Nanobody designs against a ubiquitin-like domain-containing protein from Eubacteriales

The surface covered by the nanobody combined a patch of beta sheet with the loops beside it. On this target, a ubiquitin-like domain-containing protein from Eubacteriales, the patch mixed exposed aromatic, methionine and aliphatic side chains with several charged ones. All structures and binding outcomes described here came from computational prediction, and none was measured.

Target sequence: MIQVWVPGLGREFEFVLPDSMRIHQLVKLMAKILMEEYPESNAQSQELRLVEKQTLLALHPRNTVAESGMADGKEYMLM

Starting nanobody: EVQLVESGGGLVQPGGSLRLSCAASGRTFSILVIGWFRQAPGQEREFVALIMRRTGFTDYSDSAKGRFTISRDNAKNTVYLQMNSLKPEDTGVYFCAAKTDTPTWQPYWGQGTQVTVSS

A model of the two together, with the target as the first chain:
Amino acid sequence: MIQVWVPGLGREFEFVLPDSMRIHQLVKLMAKILMEEYPESNAQSQELRLVEKQTLLALHPRNTVAESGMADGKEYMLM
Amino acid sequence: EVQLVESGGGLVQPGGSLRLSCAASGRTFSILVIGWFRQAPGQEREFVALIMRRTGFTDYSDSAKGRFTISRDNAKNTVYLQMNSLKPEDTGVYFCAAKTDTPTWQPYWGQGTQVTVSS
């Protein structure tokens, strides 16, 4: 269970992610979900990235969930 | 790019207060988020609080909730951390960090300011 905070909306979402999914795929999925629930967000028209809250490091788009070290207990921001 | 300078650290008694400042310069309009982190000797750097530059939304670590307040003055390109009810456990070097909209994956870090809470 991966927690992702979307600061522009002031909301937190939880995701269950396959280890083999690449970060760019995850970002596109999250943008699509945001557009469905929050059409005014313009999420699909923005260059979004995932950032680990505890380090402020951006996750590399070509890495997988596993290669990025995404884990329960770590928190992420989509921005 | 972006440079960050922390100030406001010092020695304070338990129960006291300090206000830290993080002054940003350079391409400050590119900043997405500024966060405060702290590191005690022999320990990993830990998240304290963050604030989004554009929206002003904030988040806090469990240890900071209820005692610390992060705020911003965008006209001065400065973020503040008001620390109240300080405890010896809060002792450490406090760093601010900024994540920008540039393609670099690393945040920009300040040099840090020492906070010491002791009787």
């Amino acid at each position: 269970m991966i927690q992702v905070w979307v600061p522009g909306l002031g909301r937190e979402f939880e995701f269950v992610l396959p280890d083999s999914m690449r970060i760019h795929q995850l970002v596109k999925l999250m943008a699509k979900i945001l557009m469905e629930e929050y059409p005014e967000s313009n999420a699909q028209s923005q260059e979004l990235r995932l950032v680990e809250k505890q380090t402020l490091l951006a996750l590399h788009p070509r890495n997988t969930v596993a290669e990025s070290g995404m884990a329960d207990g770590k928190e992420y921001m989509l921005m | 790019e972006v440079q960050l300078v922390e100030s406001g650290g010092g020695l304070v008694q338990p129960g006291g207060s300090l206000r830290l400042s993080c002054a940003a310069s350079g391409r400050t309009f590119s900043i997405l988020v500024i966060g405060w982190f702290r590191q005690a000797p022999g320990q990993e750097r830990e998240f304290v609080a963050l604030i989004m530059r554009r929206t002003g939304f904030t988040d806090y670590s469990d240890s900071a909730k209820g005692r610390f307040t992060i705020s911003r003055d965008n006209a001065k390109n400065t973020v503040y951390l008001q620390m109240n009810s300080l405890k010896p456990e809060d002792t450490g070097v406090y760093f601010c960090a900024a994540k920008t909209d540039t393609p670099t994956w690393q945040p920009y870090w300040g040099q840090g300011t020492q906070v010491t809470v002791s009787s």

Numbering runs sequentially along each chain and follows no antibody scheme. Target residues are labelled as such, and all others belong to the nanobody.

In the starting model, L32 and V33 of CDR1 rested on target M79. CDR2 laid L50, M52 and F57 across target W5, P7, K53, M77 and M79, while D59 formed a salt bridge with target K53. Framework residues F37 and F47 met target K53, Q54 and L56. In CDR3, K99 lay against target V51, close to the like charge of target R49, and W105, Q106 and P107 followed the target loop from L56 to A58. Each design was made from, and compared with, the best one so far, called the template.

Design 1. K99Y and W105Q, both in CDR3, were disfavored by the calculation. In the template, K99 touched target V51, and W105 lay against target A58, with a hydrogen bond joining their main chains. The variant could not be placed reliably on the target, so its contacts were unknown. Tyrosine may have been too bulky at 99, or glutamine too polar at 105, but the two effects could not be separated.

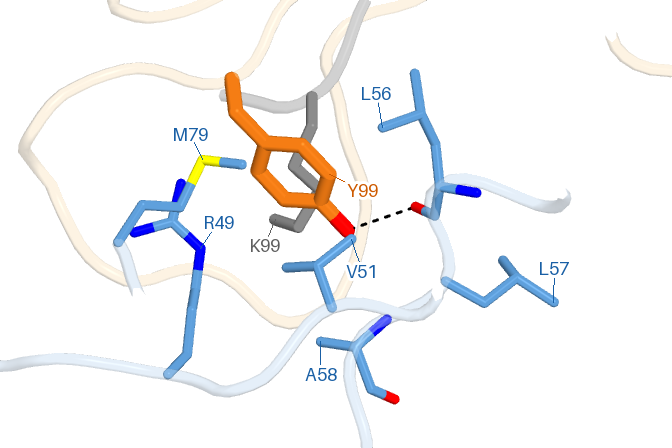
K99Y beside target R49, V51 and L56, with the old side chain in gray, the new one in orange and the target's residues in blue. Here and below, any dashes link polar atoms that lie close in one sampled model; the text counts only contacts that most of the models share.

Design 2. The calculation disfavored the combination of V33F, M52P, K99S and T100Y. V33 and M52 had shared target M79, M52 also reached target P7, and K99 and T100 lay near target R49. No dependable binding arrangement emerged. The edits added large rings at 33 and 100, constrained the CDR2 backbone with proline and shortened the side chain at 99, any of which could have spoiled the fit.

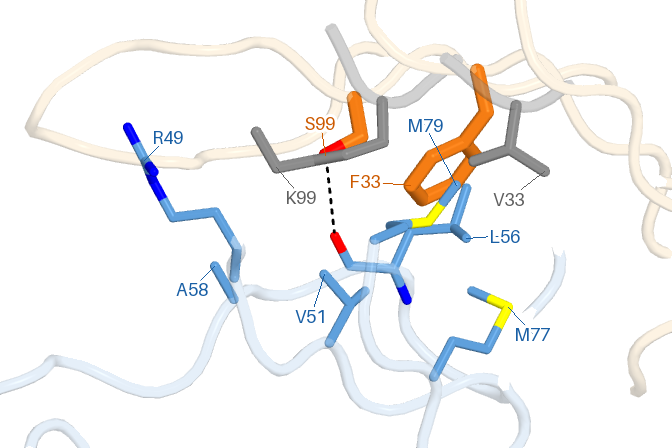
V33F and K99S, shown with target R49, V51, L56 and M79.

Design 3. W105L, a lone edit in CDR3, was strongly favored by the calculation. Leucine kept the main-chain hydrogen bond and the contact with target A58, and it also reached target H60. Elsewhere, V33 gained a contact with target L56. A smaller, branched hydrophobic side chain probably suited this loop better than the broad, rigid indole and let the nanobody settle more closely. This design became the template.

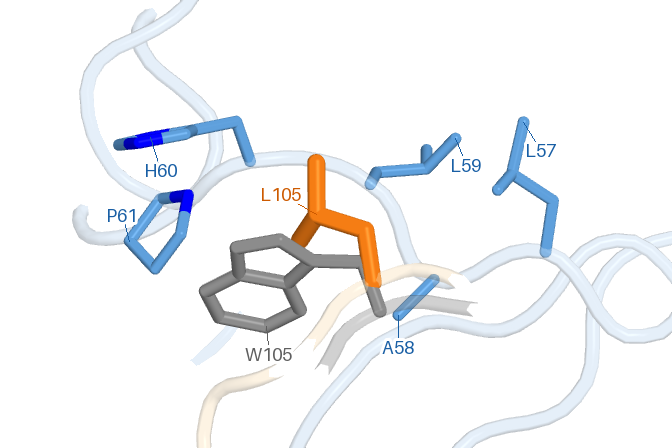
W105L next to target L57, A58 and H60.

Design 4. Together, L32Y, M52Y, F57Y and Q106L were strongly disfavored. In the template, L32 touched target R49 and M79, M52 touched target P7 and M79, F57 lay on target P7, and Q106 met target L57. The prediction gave the variant no trustworthy position. The tyrosines may have brought too much bulk and polarity to a largely nonpolar patch, although no single edit could be blamed.

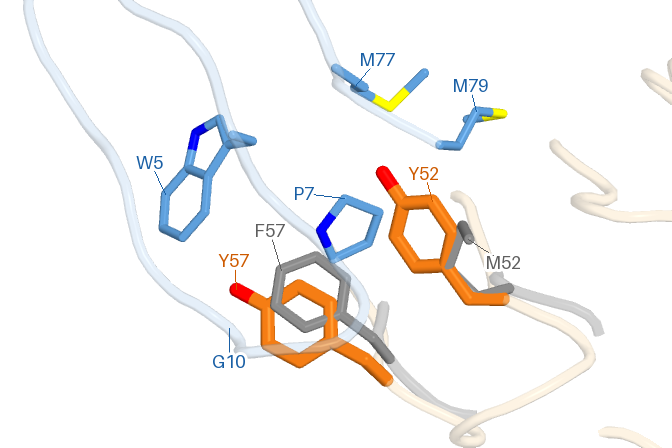
M52Y and F57Y, shown with target W5, P7, M77 and M79.

Design 5. Pairing M52I in CDR2 with K99L in CDR3 was disfavored by the calculation. Isoleucine preserved the contacts with target P7 and M79, while leucine touched target V51 and removed the like charge beside target R49. However, L32 lost its hold on target R49 and M79, and a backbone hydrogen bond to target R49 passed from D101 to T100. Relieving the apparent repulsion was not enough, perhaps because the neighboring loops shifted.

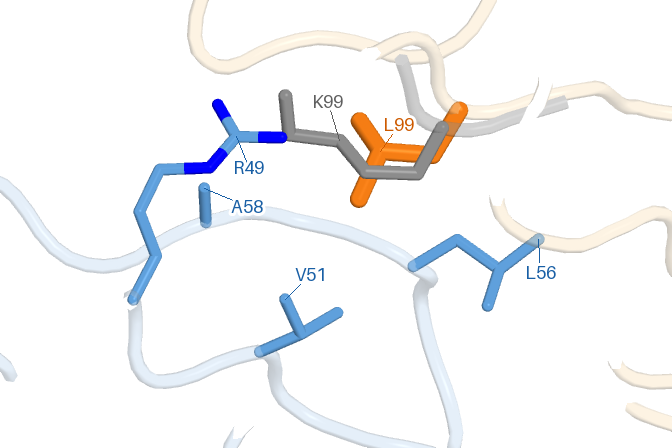
K99L among target R49, V51, L56 and A58.

Design 6. L32F, L50S, F57Y and T100N made a design that the calculation strongly disfavored. L50 in CDR2 had rested against target K53 and M77, L32 against target R49 and M79, and F57 against target P7, whereas T100 only grazed target R49. The variant's placement was too uncertain to interpret. Serine at 50 would remove hydrophobic surface from the middle of the interface, a plausible cost, but the other edits may also have contributed.

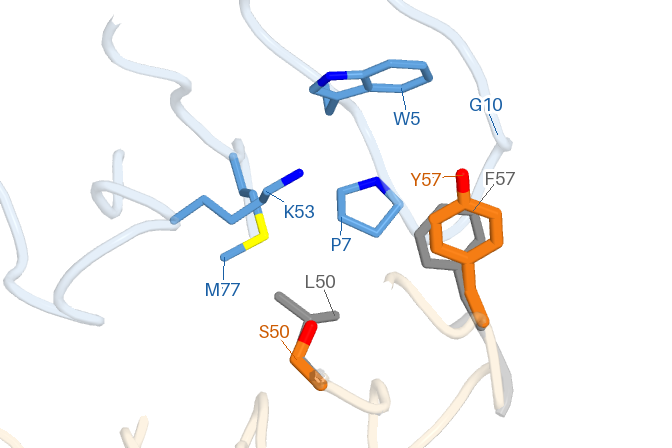
F57Y and L50S near target W5, P7, K53 and M77, with the variant laid onto the earlier design's pose.

Design 7. R53W, T55S and F57Q in CDR2, with Q106E in CDR3, were favored by the calculation. Position 53 made no lasting contact before or after, and serine at 55 gave up a faint touch on target G8. Glutamine at 57 lay against target W5, where phenylalanine had lain against target P7, and E106 kept the contact with target L57. M52 additionally reached target W5 and M77. CDR2 may therefore have sat better on the sheet, though the gain belonged to the edits as a group. All four passed into the new template.

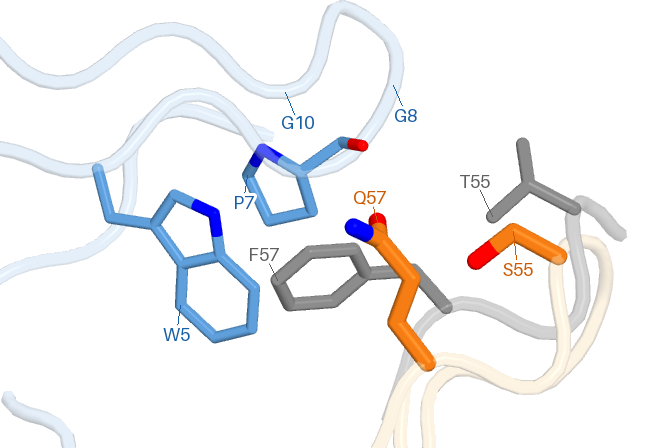
F57Q and T55S, shown with target W5, P7 and G8.

Design 8. The calculation disfavored the CDR3 edits K99R and L105P. Arginine remained near the positive charge of target R49, touched target V51 and L56, and hydrogen-bonded to the backbone of target L56. Proline retained the main-chain bond to target A58 but lost leucine's packing against target A58 and H60. L32 also left target R49, V33 left target L56, and M52 left target M77. The new arginine contacts apparently did not make up for a looser fit across the CDRs.

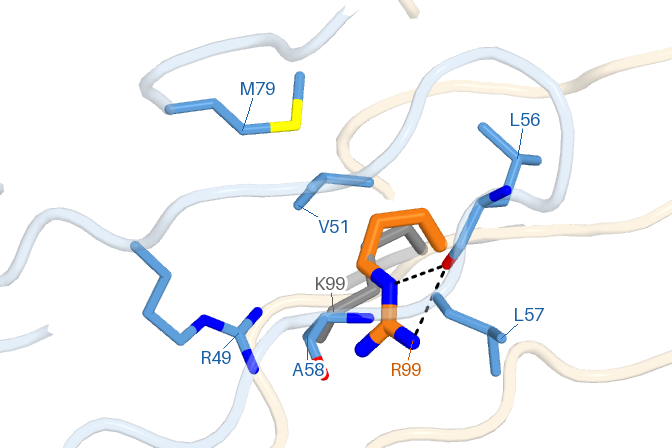
K99R, shown with target R49, V51 and L56.

Design 9. Q57V, T104S, L105Y and E106K, taken together, were disfavored. Valine still met target W5, lysine still met target L57, and position 104 had no persistent contact with either side chain. Tyrosine at 105 held target A58 but missed target H60, just as tryptophan had. V33 lost target L56, and framework residues F37 and F47 lost target T55 and Q54, respectively. This was consistent with an aromatic ring at 105 holding the target loop away, although the charge reversal at 106 could also have mattered.

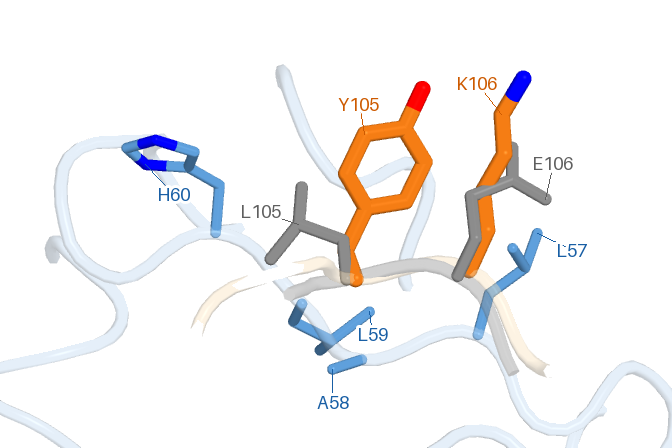
L105Y and E106K beside target L57, A58 and H60.

Design 10. Q57V with K99D was strongly disfavored by the calculation. Valine again kept the contact with target W5. Aspartate might have been expected to pair with target R49, yet it only brushed that residue and target V51, L56 and M79. T100 gained a backbone hydrogen bond to target R49, but L32, V33 and F47 lost contacts with target R49, L56 and Q54, respectively. A short carboxylate may have been a poor substitute for lysine's long hydrocarbon stem in these partly nonpolar surroundings, though Q57V may have shared the cost.

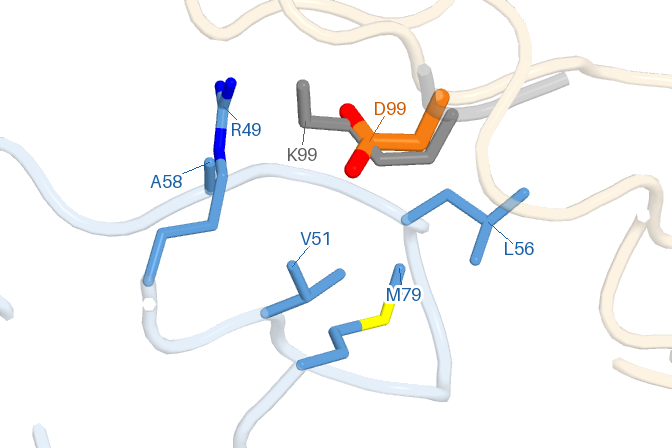
K99D among target R49, V51, L56 and M79.

Design 11. The calculation favored M52I combined with T100A. Isoleucine kept target W5 and P7 while giving up target M77 and M79, and alanine dropped threonine's marginal contact with target R49. D101 in CDR3 exchanged its backbone hydrogen bond to target R49 for a salt bridge, which may explain the gain. M52I had also appeared in design 5, so that earlier setback may have owed more to K99L, although the templates differed. Both M52I and T100A were carried forward in the template.

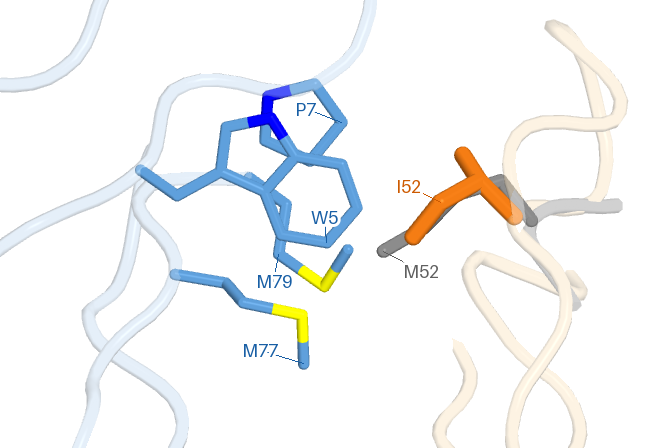
M52I, shown with target W5, P7, M77 and M79.

Design 12. On its own, P107R in CDR3 was strongly disfavored by the calculation. Proline had rested against target L56. Arginine kept that contact, reached target L57 and hydrogen-bonded to the backbone of target T55. Meanwhile, E106 lost target L57, and Q57 gained target P7 but lost the hydrogen bond it had made to the backbone of target G8. Proline's compact, rigid ring probably held CDR3 in a shape that a flexible, charged side chain could not maintain.

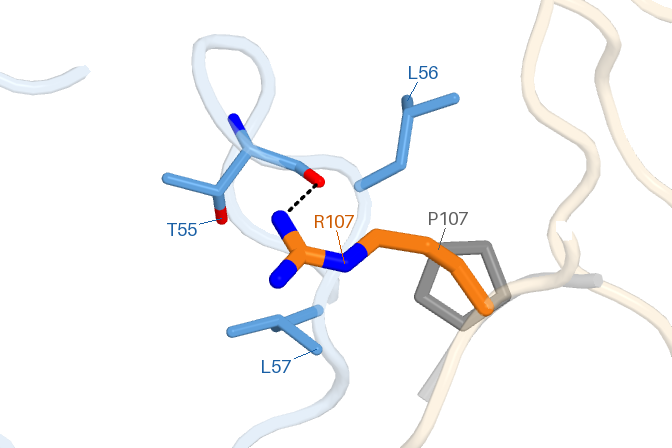
P107R next to target T55, L56 and L57.

Design 13. L32R, G35A, L50F and D59Y were strongly disfavored as a set. In the template, L32 touched target R49 and M79, G35 grazed target L56, and L50 spanned target W5, K53 and M77. D59 formed its salt bridge with target K53, despite the nearby negative charge of target E75. The model found no convincing placement for the variant. Losing that bridge, putting arginine near target R49 and crowding the center were all possible causes.

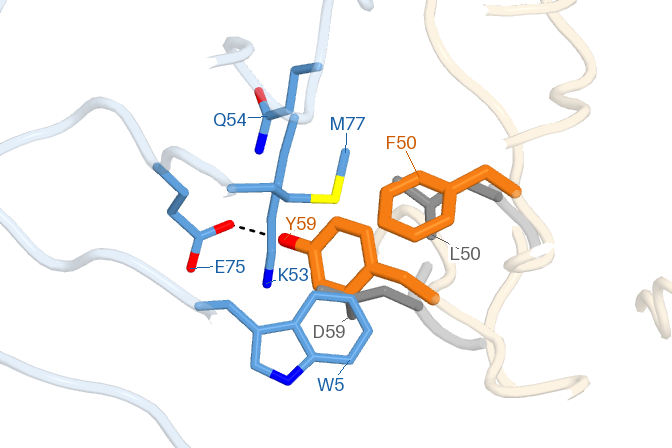
L50F and D59Y, shown with target W5, K53, E75 and M77.

Design 14. The calculation strongly disfavored L32R paired with L50I. Arginine at 32 stayed on target M79 but no longer touched target R49, and the salt bridge between D101 and target R49 disappeared. Isoleucine at 50 kept target K53 and M77 but lost target W5. The added positive charge may have displaced target R49, while isoleucine's earlier branch point may have shortened its reach. Neither edit was tested alone.

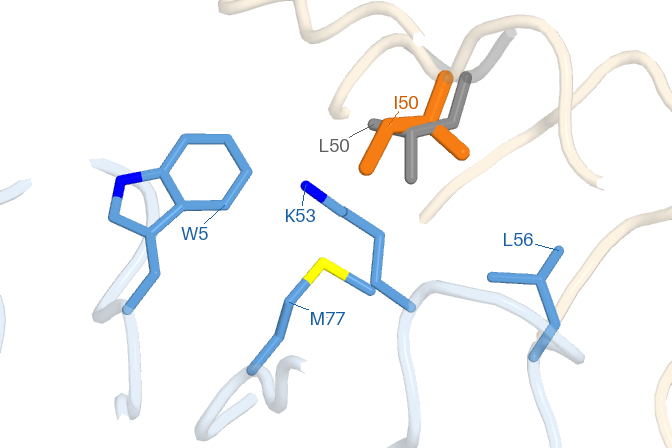
L50I among target W5, K53 and M77.

Design 15. The single edit G35F, at the end of CDR1, was strongly disfavored. Glycine had made only the lightest contact with target L56, and with phenylalanine in its place the complex could not be modelled with confidence. The absence of a side chain probably left room for target L56. A large ring could have filled that space or disturbed the nanobody's own packing.

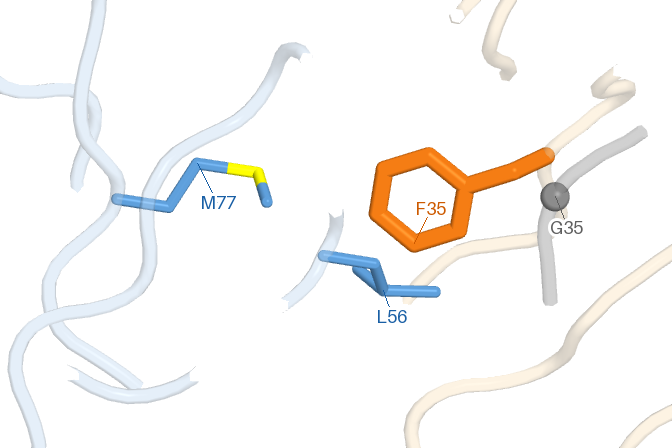
G35F, shown with target L56 and M77.

Design 16. S55T in CDR2 and E106L in CDR3 were disfavored by the calculation. Threonine lost serine's faint contact with target G8, and Q57 lost its hydrogen bond to the backbone of that residue. Leucine touched target L57 as glutamate had, so its greater hydrophobicity brought no new partner. A small shift in CDR2 was a possible cause, but the contacts did not settle which edit was responsible.

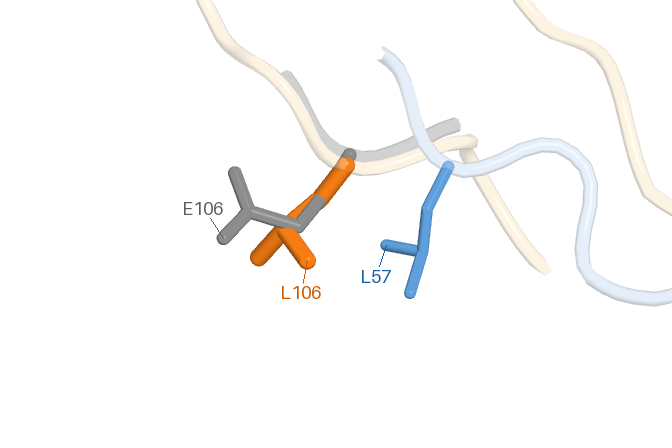
E106L beside target L57.

Design 11 was the best overall and was strongly favored over the starting nanobody by the calculation, with a confidently predicted interface. It carried M52I, R53W, T55S, F57Q, T100A, W105L and Q106E.

Final nanobody: EVQLVESGGGLVQPGGSLRLSCAASGRTFSILVIGWFRQAPGQEREFVALIIWRSGQTDYSDSAKGRFTISRDNAKNTVYLQMNSLKPEDTGVYFCAAKADTPTLEPYWGQGTQVTVSS

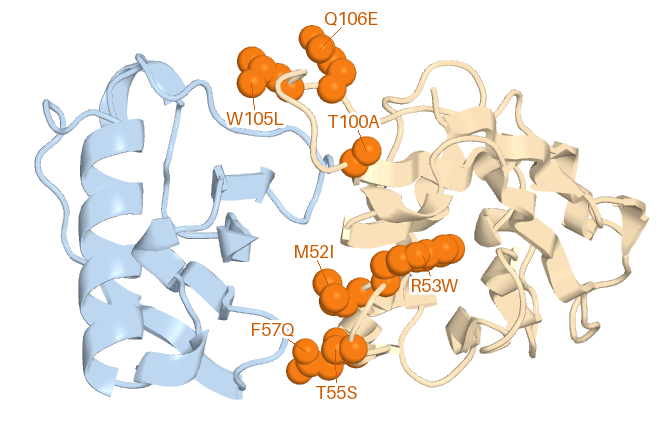
The whole final complex, with the target in pale blue, the nanobody in pale orange and the side chains that differ from the start as orange spheres.

For this target, the predictions favored compact hydrophobic side chains over the sheet: L32 and V33 on target M79, L50 across target W5, K53 and M77, and I52 on target W5 and P7. Along the target loop from Q54 to H60, they favored leucine at 105, the clearest single gain, with its main chain bonded to target A58. Target L56 was cradled by V33, F37 and the proline at 107, with glycine at 35 apparently leaving it room, while F47 covered target K53 and Q54.

The preferred polar arrangement placed acidic side chains at 59 and 101, opposite target K53 and R49, and glutamine at 57, bonded to the backbone of target G8. Lysine at 99 lay against target V51 and stayed despite its proximity to target R49, since every design that replaced it was disfavored, though always alongside other edits. The predictions argued most directly against a large ring at 35, arginine at 107 and tryptophan at 105. With less certainty, because the edits came in groups, they also argued against aromatic or positive side chains at 32 and against replacing leucine at 50.